Designing a nanobody against an SseB-like protein

The target is a type III secretion system SseB-like protein from Actinomycetes, possibly a single domain of it: MAWRTTTDIREFLDAAGGFLRARPVDNTMLLTEAAYLEAFPDARDQLHGWWTGGGAFLQAPGHAPIVSLLPDEAWEPLAELLPGIPQLGVDARSVPRARSAWPGLTERLRIAVCRARPQKPVVGGRARTATTDDRDLLVSWYHELMAANPGDPSDLAYVVDFPLTYGGLTLWEVDGVPTAMAGRTPVIGGVTRVGASHGVHSEAAFAAACAEAATHADEVLVLTTDEDCEPLFERVRLGPWTNQ

The starting binder is a nanobody of 125 residues: QVQLQESGGGLVQAGGSLRLSCAASGHIPSISSMGWFRQAPGKEREFVGAIYWKNGSTSYADSVKDRFTISRDNAKNTVYLEMNNLKPEDTAVYYCAARVVLATWGFDFGLRRYWGQGTQVTVSS

The predicted pose of the binder on its target:
């Protein structure tokens, strides 16, 4: 049993794709990041790997590695392969093993992955799917989102251009004027996530995006710390200890 | 890290007015919007209205539009809910909420919401 690695996302998908697609809910983040890298090739440094006994990680350019569930014996060899990494994304069930393998990392963020609940917008307006005609507005909203989240390495291409290719951005309009957006991932293995929302009517855009997503996917997921979701699982970002 | 404190609730006659306040403290620059939700006995919590922090734009549920007004005082990190022409169906616990769109490890955005403890508004007929 060993780790195998590649910088070629197509080689990664050929080797690990079957493992990832066997559990499309658990592996939704690795699947959608791999789909993005395949659709928007990037020459910058990246590294992806699979454990011959079952398991994978993906490290997109400029991002921390994200790791699937792994057998216990795969963790120490992974830490030898990825020494000194400043951050790591794992399933919450893996936190004890990951912390043992990287003792300098601690839990910095924990977030639930939940099924979206059906909601109707409580404000007037209508939803529509964004097109490339909306790109300038979406770019300006992307910059506002990134300014509110300093240190987030999300690319403009991932947040705006990729979703435009599969109709994954919902706009909320009032009197024909867009006031909010919400984005979703592509549907992979019947699974999509509704994530970024922005604007004065962002809750209406979010609700509308979840409704749109449900017409395409068997599972519509959201990431939240809200107590009224029943989590399917949790994701954890490990990073260096900070004082609050 | 954001702490929210509501005040201003109470008992009021139908047709009356109240002003609620919510003061935010802690790591304020991360807030994207603040607003109000309410929960009547036996009902689910519902959105009332919100103010977008950067530019002051407001949004209201249809049920309270034209009766309720949200404003802010940036110097005090405080949001207000002015409720006019109150009706018995406005009786609820009113919660202040702050919304943060939280980027996760680079490719997803989560929702983090902070809640106050709530303040009771009772509208008698």
């Amino acid at each position: 049993m060993a780790w195998r690695t590649t910088t070629d996302i197509r080689e990664f998908l050929d080797a690990a794709g079957g493992f990832l697609r066997a559990r499309p809910v658990d592996n939704t983040m690795l699947l959608t990041e791999a789909a993005y890298l395949e659709a928007f090739p990037d020459a910058r440094d990246q590294l992806h790997g699979w454990w011959t006994g079952g398991g994978a990680f993906l490290q997109a350019p400029g991002h921390a590695p994200i790791v699937s569930l792994l057998p216990d014996e795969a963790w120490e060899p992974l830490a030898e392969l990825l020494p000194g990494i400043p951050q790591l994304g794992v399933d919450a069930r893996s936190v004890p093993r990951a912390r043992s393998a990287w003792p300098g990392l601690t839990e910095r963020l924990r977030i639930a992955v939940c099924r979206a609940r059906p909601q109707k917008p409580v404000v007037g307006g209508r939803a529509r799917t964004a097109t490339t005609d909306d790109r300038d507005l979406l770019v300006s909203w992307y910059h506002e989102l990134m300014a509110a989240n300093p240190g987030d390495p999300s690319d403009l291409a991932y947040v705006v251009d990729f979703p435009l290719t599969y109709g994954g951005l919902t706009l909320w309009e009032v009197d024909g004027v867009p006031t909010a957006m919400a984005g979703r991932t592509p549907v992979i293995g019947g699974v999509t996530r509704v994530g970024a929302s922005h604007g004065v009517h962002s809750e209406a855009a979010f609700a509308a995006a979840c409704a749109e997503a449900a017409t395409h996917a068997d599972e519509v997921l959201v990431l939240t710390t809200d107590e009224d979701c029943e989590p399917l699982f949790e994701r954890v970002r490990l990073g260096p200890w900070t004082n609050q | 890290q954001v702490q929210l404190q509501e005040s201003g609730g109470g008992l009021v006659q139908a047709g009356g007015s109240l002003r609620l306040s919510c003061a935010a403290s802690g790591h304020i620059p991360s807030i994207s919007s603040m607003g109000w939700f309410r929960q009547a006995p036996g009902k689910e919590r519902e959105f009332v209205g919100a103010i977008y922090w950067k530019n002051g734009s407001t949004s209201y549920a249809d049920s309270v539009k034209d009766r309720f007004t949200i404003s802010r005082d940036n110097a005090k990190n405080t949001v207000y809910l002015e409720m006019n022409n109150l009706k018995p169906e406005d009786t609820a616990v009113y919660y202040c909420a702050a919304r943060v769109v939280l980027a996760t490890w680079g490719f997803d955005f989560g929702l983090r919401r902070y809640w106050g403890q709530g303040t009771q508004v009772t509208v008698s007929s």

Numbering runs sequentially along each chain and follows no antibody scheme. All structures and binding outcomes here are computed predictions, untested by experiment.

The site centres on the target's strand and loop from Arg193 to His201, with nearby helices and strands. The binder's CDR3 does most of the work: its Arg99 and Arg113 pair with target Glu203, its Phe109 lies on target Met146 and Ala196, and its Leu111 hydrogen-bonds to the backbone of target Leu223 and Thr225. CDR2 covers target His198 to Val200. Each round modifies the parent sequence, meaning the best design so far, and is compared with it.

1. The predicted effect of Y52F on binding, judged against the parent sequence, is an improvement. In CDR2, Tyr52 hydrogen-bonds to target His198 and touches Gly199. Phe52 gives up the bond but lies against target His198, Gly199 and Val200, suggesting that nonpolar coverage matters more here than the hydroxyl. The substitution is kept.

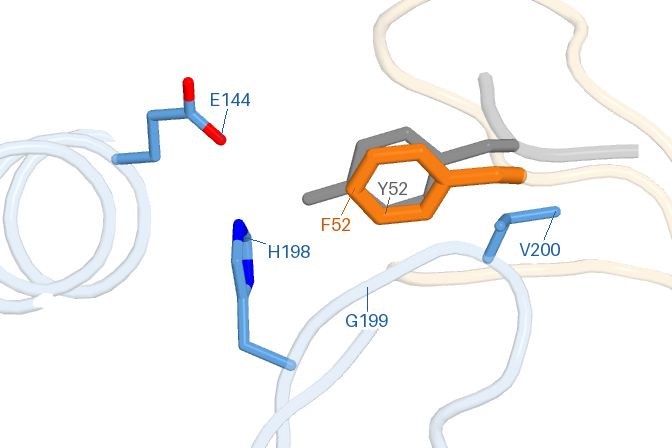
Y52F, with the old side chain gray, the new one orange, and target Glu144, His198, Gly199 and Val200 blue. Each close-up shows one of several predicted models, with close polar atoms joined by dashes; only those that persist from model to model count as bonds in the text.

2. If R99S were made, binding would probably be severely compromised. Arg99 in CDR3 hydrogen-bonds to target Ser197 and Ser202. Serine is presumably too short to reach them, although the variant cannot be placed reliably on the target. Arg99 stays.

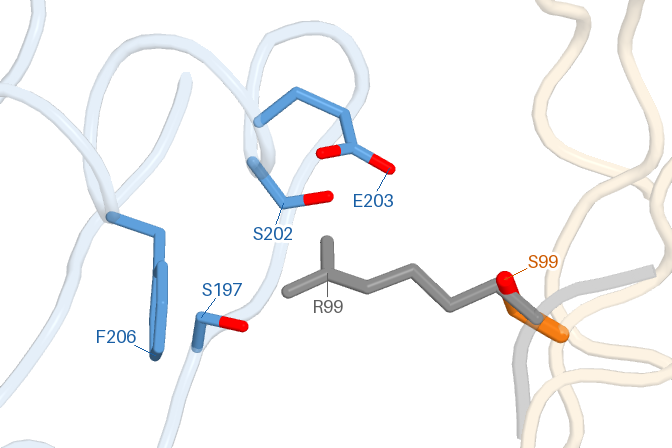
R99S, laid onto the parent's pose, beside target Ser197, Ser202 and Glu203.

3. Think of F107A/R112P as a large predicted downgrade to binding. In CDR3, Phe107 sits among target Glu33, Tyr36, Ala60, His63 and Tyr158, while Arg112 rests on target Thr225. No trustworthy pose emerges for the variant. Losing the ring or constraining the backbone with proline could each be responsible, and both substitutions are dropped.

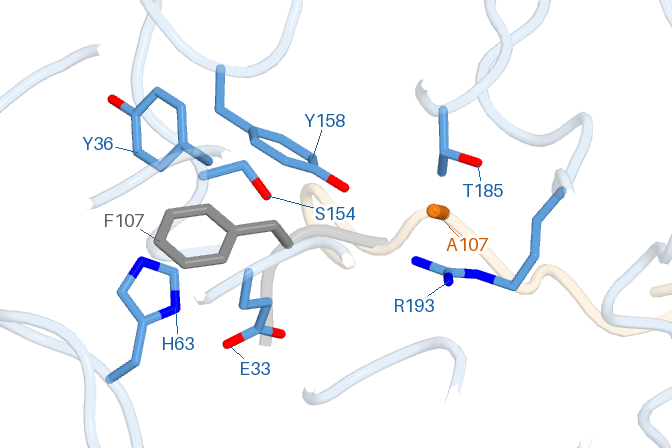
F107A, laid onto the parent's pose, with target Glu33, Tyr36, His63 and Tyr158.

4. The computed effect of F107Y on binding is a large improvement. Tyr107 keeps the ring's neighbours and adds target Ser154, though a backbone hydrogen bond to target Glu33 goes. Among other shifts, binder Ser59 gains a hydrogen bond to target His201. The hydroxyl may suit this partly polar pocket, but it shows no bond of its own. Tyr107 is carried forward.

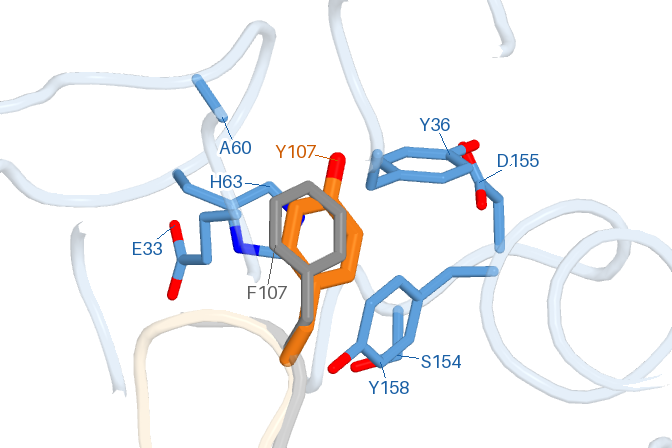
F107Y among target Glu33, Tyr36, His63, Ser154 and Tyr158.

5. If K54N/S57W were made, binding would be expected to suffer greatly. In CDR2, Lys54 touches target Glu144 and Ser57 touches target Val200. The variant's placement is uncertain, so removing a charge near glutamate and crowding the loop with tryptophan are only candidate explanations. Neither is kept.

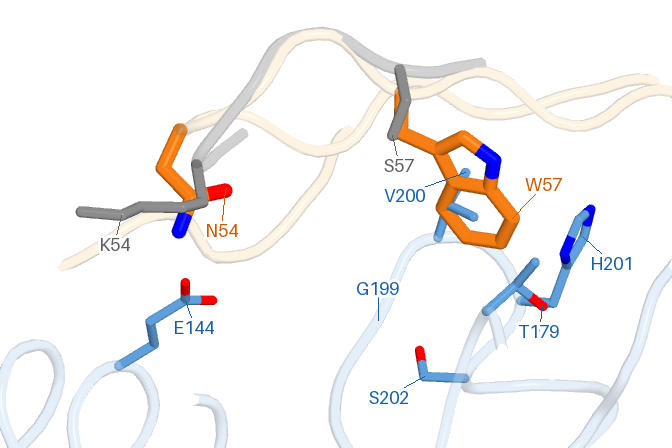
K54N/S57W, laid onto the parent's pose, near target Glu144, Val200 and His201.

6. Think of P29S as a downgrade to modelled binding. Neither residue at this CDR1 position touches the target consistently. Binder Ser30 loses target Ala148, while binder Thr104 gains target Leu223. Proline may help indirectly by shaping its loop, and it stays.

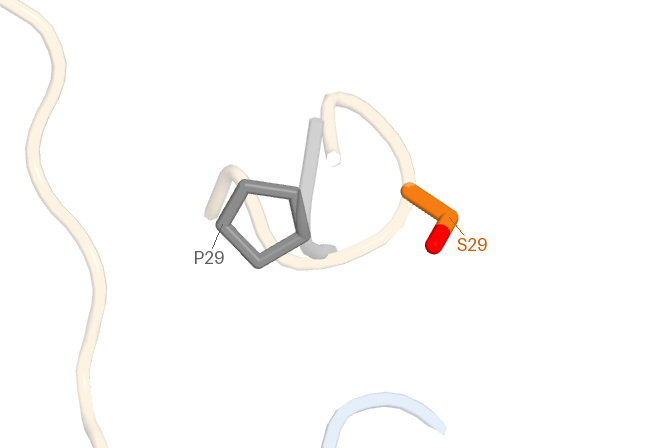
P29S, with the old binder laid onto the new pose and no target residue near enough to draw.

7. The predicted effect of T104Y/F109N on binding is a large reduction. In CDR3, position 104 trades target Leu109 for Arg237. Binder Phe109 covers target Leu145, Met146, Val159, Gly195 and Ala196, whereas Asn109 reaches only Ala196. Uncovering this hydrophobic patch is a plausible cost, though the two substitutions are not separated. Both are discarded.

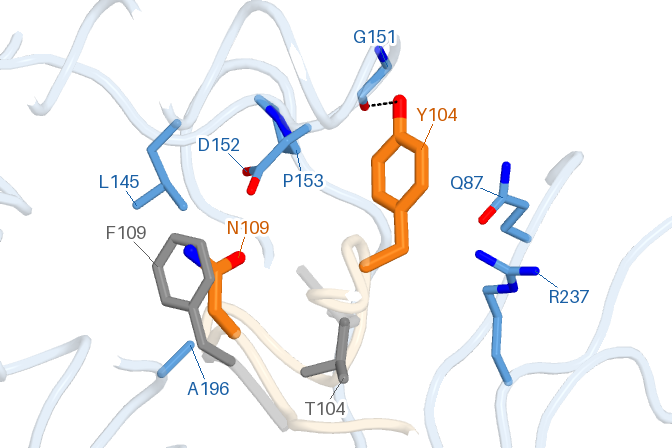
T104Y/F109N with target Leu145, Asp152, Ala196 and Arg237.

8. If V101T were made, predicted binding would be much weaker. In CDR3, Thr101 keeps valine's contact with target Leu145 and its backbone bond to target Asn149, and adds a hydrogen bond to the backbone of target Ser197. Binder Arg99 loses its packing against target Ser202, but the contacts hardly explain so large a drop. Val101 stays.

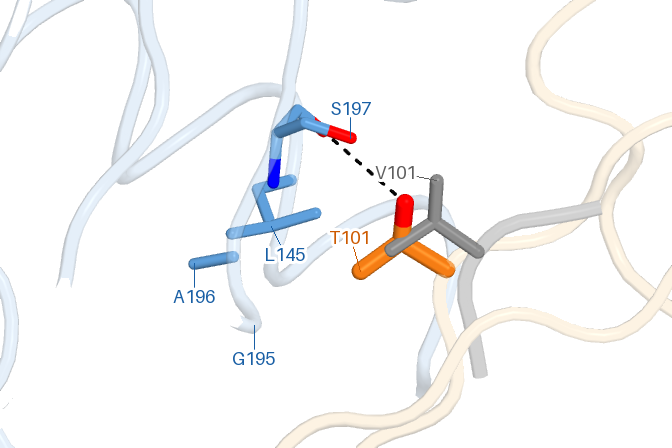
V101T beside target Leu145, Gly195, Ala196 and Ser197.

9. Think of F109Y as a predicted downgrade to binding. Tyr109 hydrogen-bonds to target Asp152 but leaves Leu145, Met146 and Gly195, and binder Arg113 loses its salt bridge to target Asp226. The hydroxyl seems to draw the ring away from its hydrophobic seat. Phe109 is retained.

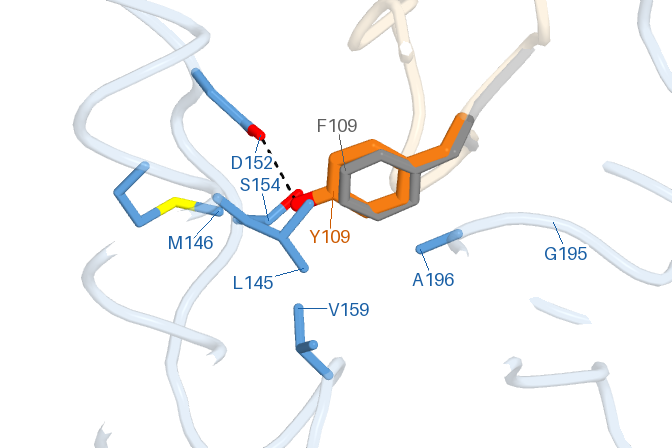
F109Y with target Leu145, Met146, Asp152 and Val159.

10. The computed effect of F52H/R99Y on binding is a large reduction. Histidine puts a more polar ring by target His198 to Val200, and tyrosine cannot reproduce the salt bridge from binder Arg99 to target Glu203. With no dependable pose, the new contacts are unknown. The parent sequence stands.

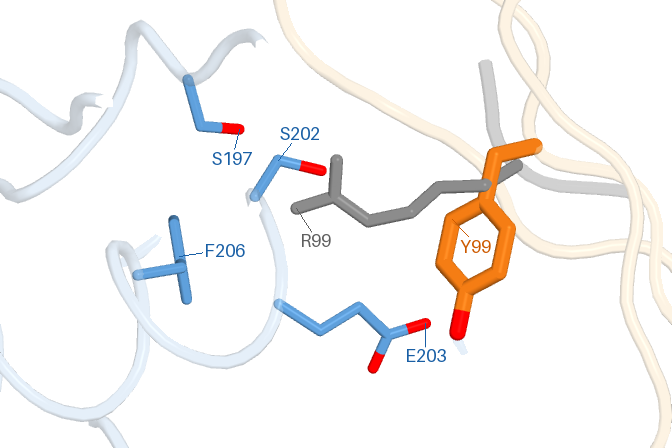
R99Y from the double variant, laid onto the parent's pose, with target Ser197, Ser202 and Glu203.

11. If R99Y were made alone, binding would probably be severely compromised too. Again the binder cannot be placed with confidence, so this substitution suffices without F52H. Since serine also fails, target Ser197, Ser202 and Glu203 appear to need arginine's combination of reach, charge and hydrogen-bond donors. Arg99 stays.

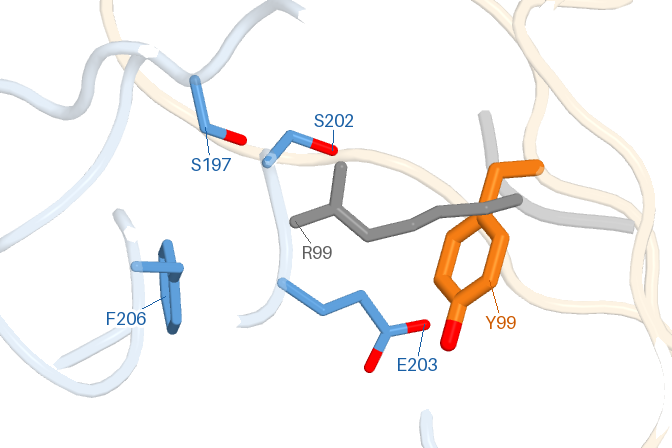
R99Y, laid onto the parent's pose, with target Ser197, Ser202, Glu203 and Phe206.

12. Think of G106N/G110A as an upgrade to predicted binding. Both CDR3 glycines only graze the target. Asn106 now meets target Ile66, and Ala110 settles against target Ile111, Leu223 and Thr224. Binder Arg112 gains a hydrogen bond to target Thr225, while binder Arg113 loses its salt bridge to target Asp226. Filling small gaps probably helps, though the credit belongs to the pair. Both are kept.

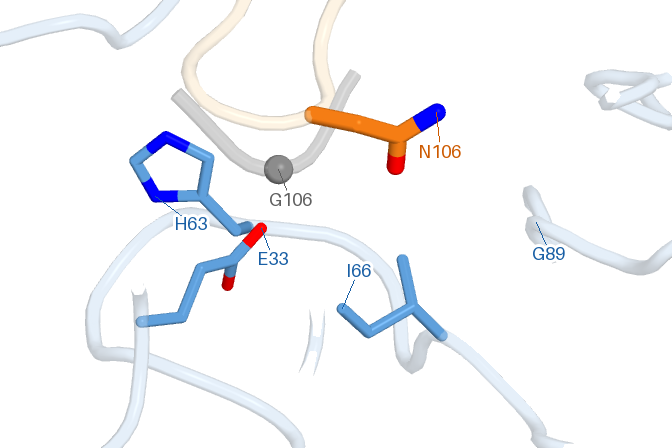
G106N near target Glu33, His63, Ile66 and Gly89.

13. The predicted effect of V101T on binding, judged against this new parent sequence, is a reduction. Threonine repeats valine's contacts with target Leu145 and Asn149, now without the bond to target Ser197. The contacts again offer no clear reason, and the substitution is dropped.

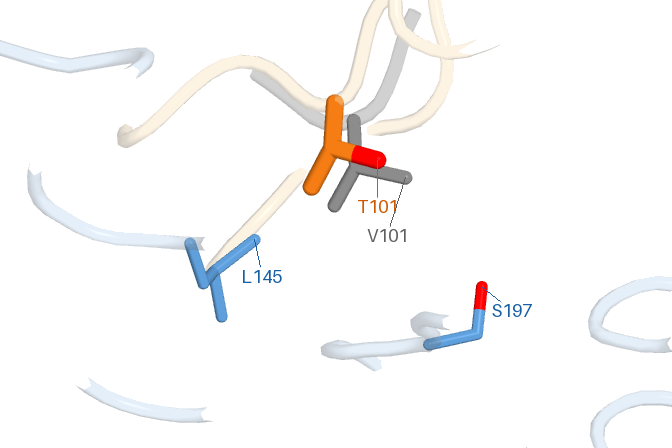
V101T beside target Leu145 and Ser197.

14. If F52G/Y107G were made, binding would be expected to fall sharply. Binder Gly52 scarcely reaches target Val200, and binder Gly107 vacates the pocket around target Tyr36 and Tyr158, making only a backbone hydrogen bond to target Ser154. Lost packing is the likely cause, but this round cannot say which ring matters. The pair is rejected.

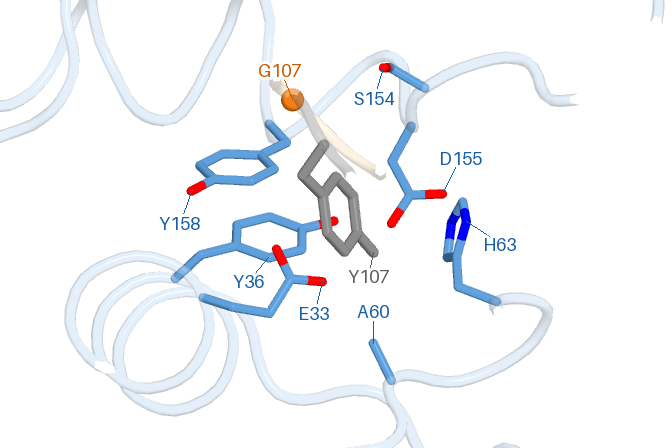
Y107G with target Glu33, Tyr36, His63, Ser154 and Tyr158.

15. Think of V101N/Y107G as an upgrade to computed binding. Binder Asn101 keeps target Leu145 and Asn149, adds Ala196 and hydrogen-bonds to the Ser197 backbone. Threonine makes that bond in round 8, so the bond alone is no explanation. Binder Gly107 again bonds to target Ser154. The ring is dispensable in this setting, which suggests that F52G drives the loss in round 14 or that Asn101 compensates here. Both substitutions are kept.

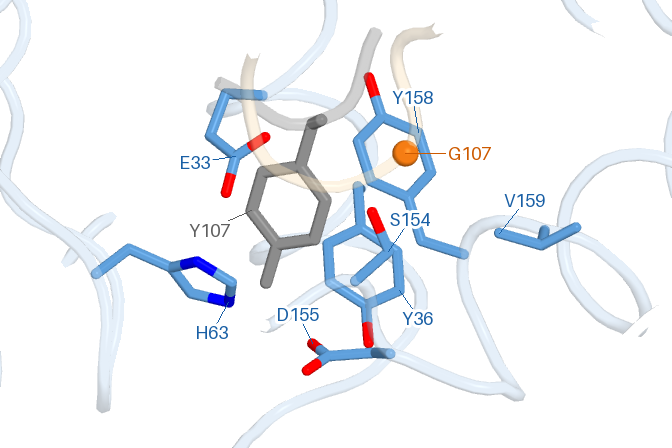
Y107G with target Tyr36, His63, Ser154, Asp155 and Tyr158.

16. The predicted effect of F52L on binding is a reduction. Of target His198, Gly199 and Val200, leucine touches only Gly199, and binder Lys54 loses target Glu144. A flat ring apparently covers this stretch better than a branched chain. Phe52 stays.

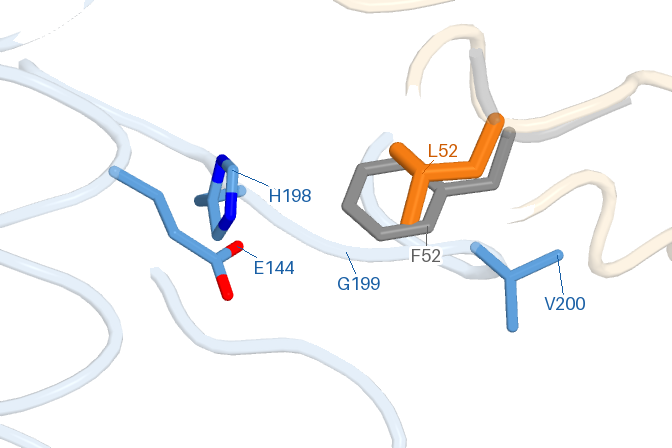
F52L with target Glu144, His198, Gly199 and Val200.

The best design comes from round 15, carries Y52F/V101N/G106N/F107G/G110A, and is predicted to bind far better than the start, with a confidently modelled interface: QVQLQESGGGLVQAGGSLRLSCAASGHIPSISSMGWFRQAPGKEREFVGAIFWKNGSTSYADSVKDRFTISRDNAKNTVYLEMNNLKPEDTAVYYCAARVNLATWNGDFALRRYWGQGTQVTVSS

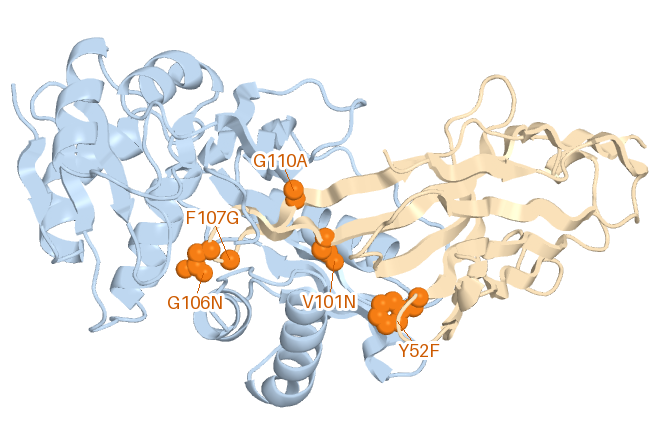
The final complex, with the target pale blue, the binder pale orange, and side chains that differ from the start as orange spheres.

The predictions favor a binder anchored by Arg99 against target Ser197, Ser202 and Glu203, with phenylalanine at 109 on the target's Leu145 and Met146 patch and at 52 across target His198 to Val200. Binder Asp108, paired with target Arg193, and the backbone bonds of binder Leu111 appear in both the starting and final designs, though neither position is varied.

They also favor, as pairs, Asn106 with a small Ala110, and Asn101 with Gly107. In the final model, binder Asn106 hydrogen-bonds to target Glu33, His63 and Asp155, apparently taking over part of the pocket that the ring at 107 occupies earlier. While position 106 is glycine, tyrosine is the best residue tried at 107.

The predictions argue against replacing Arg99 or Pro29, adding a hydroxyl to the ring at 52 or 109, shrinking either of those side chains, or putting threonine at 101. An extra hydrogen bond does not by itself improve predicted binding, especially when it costs hydrophobic packing.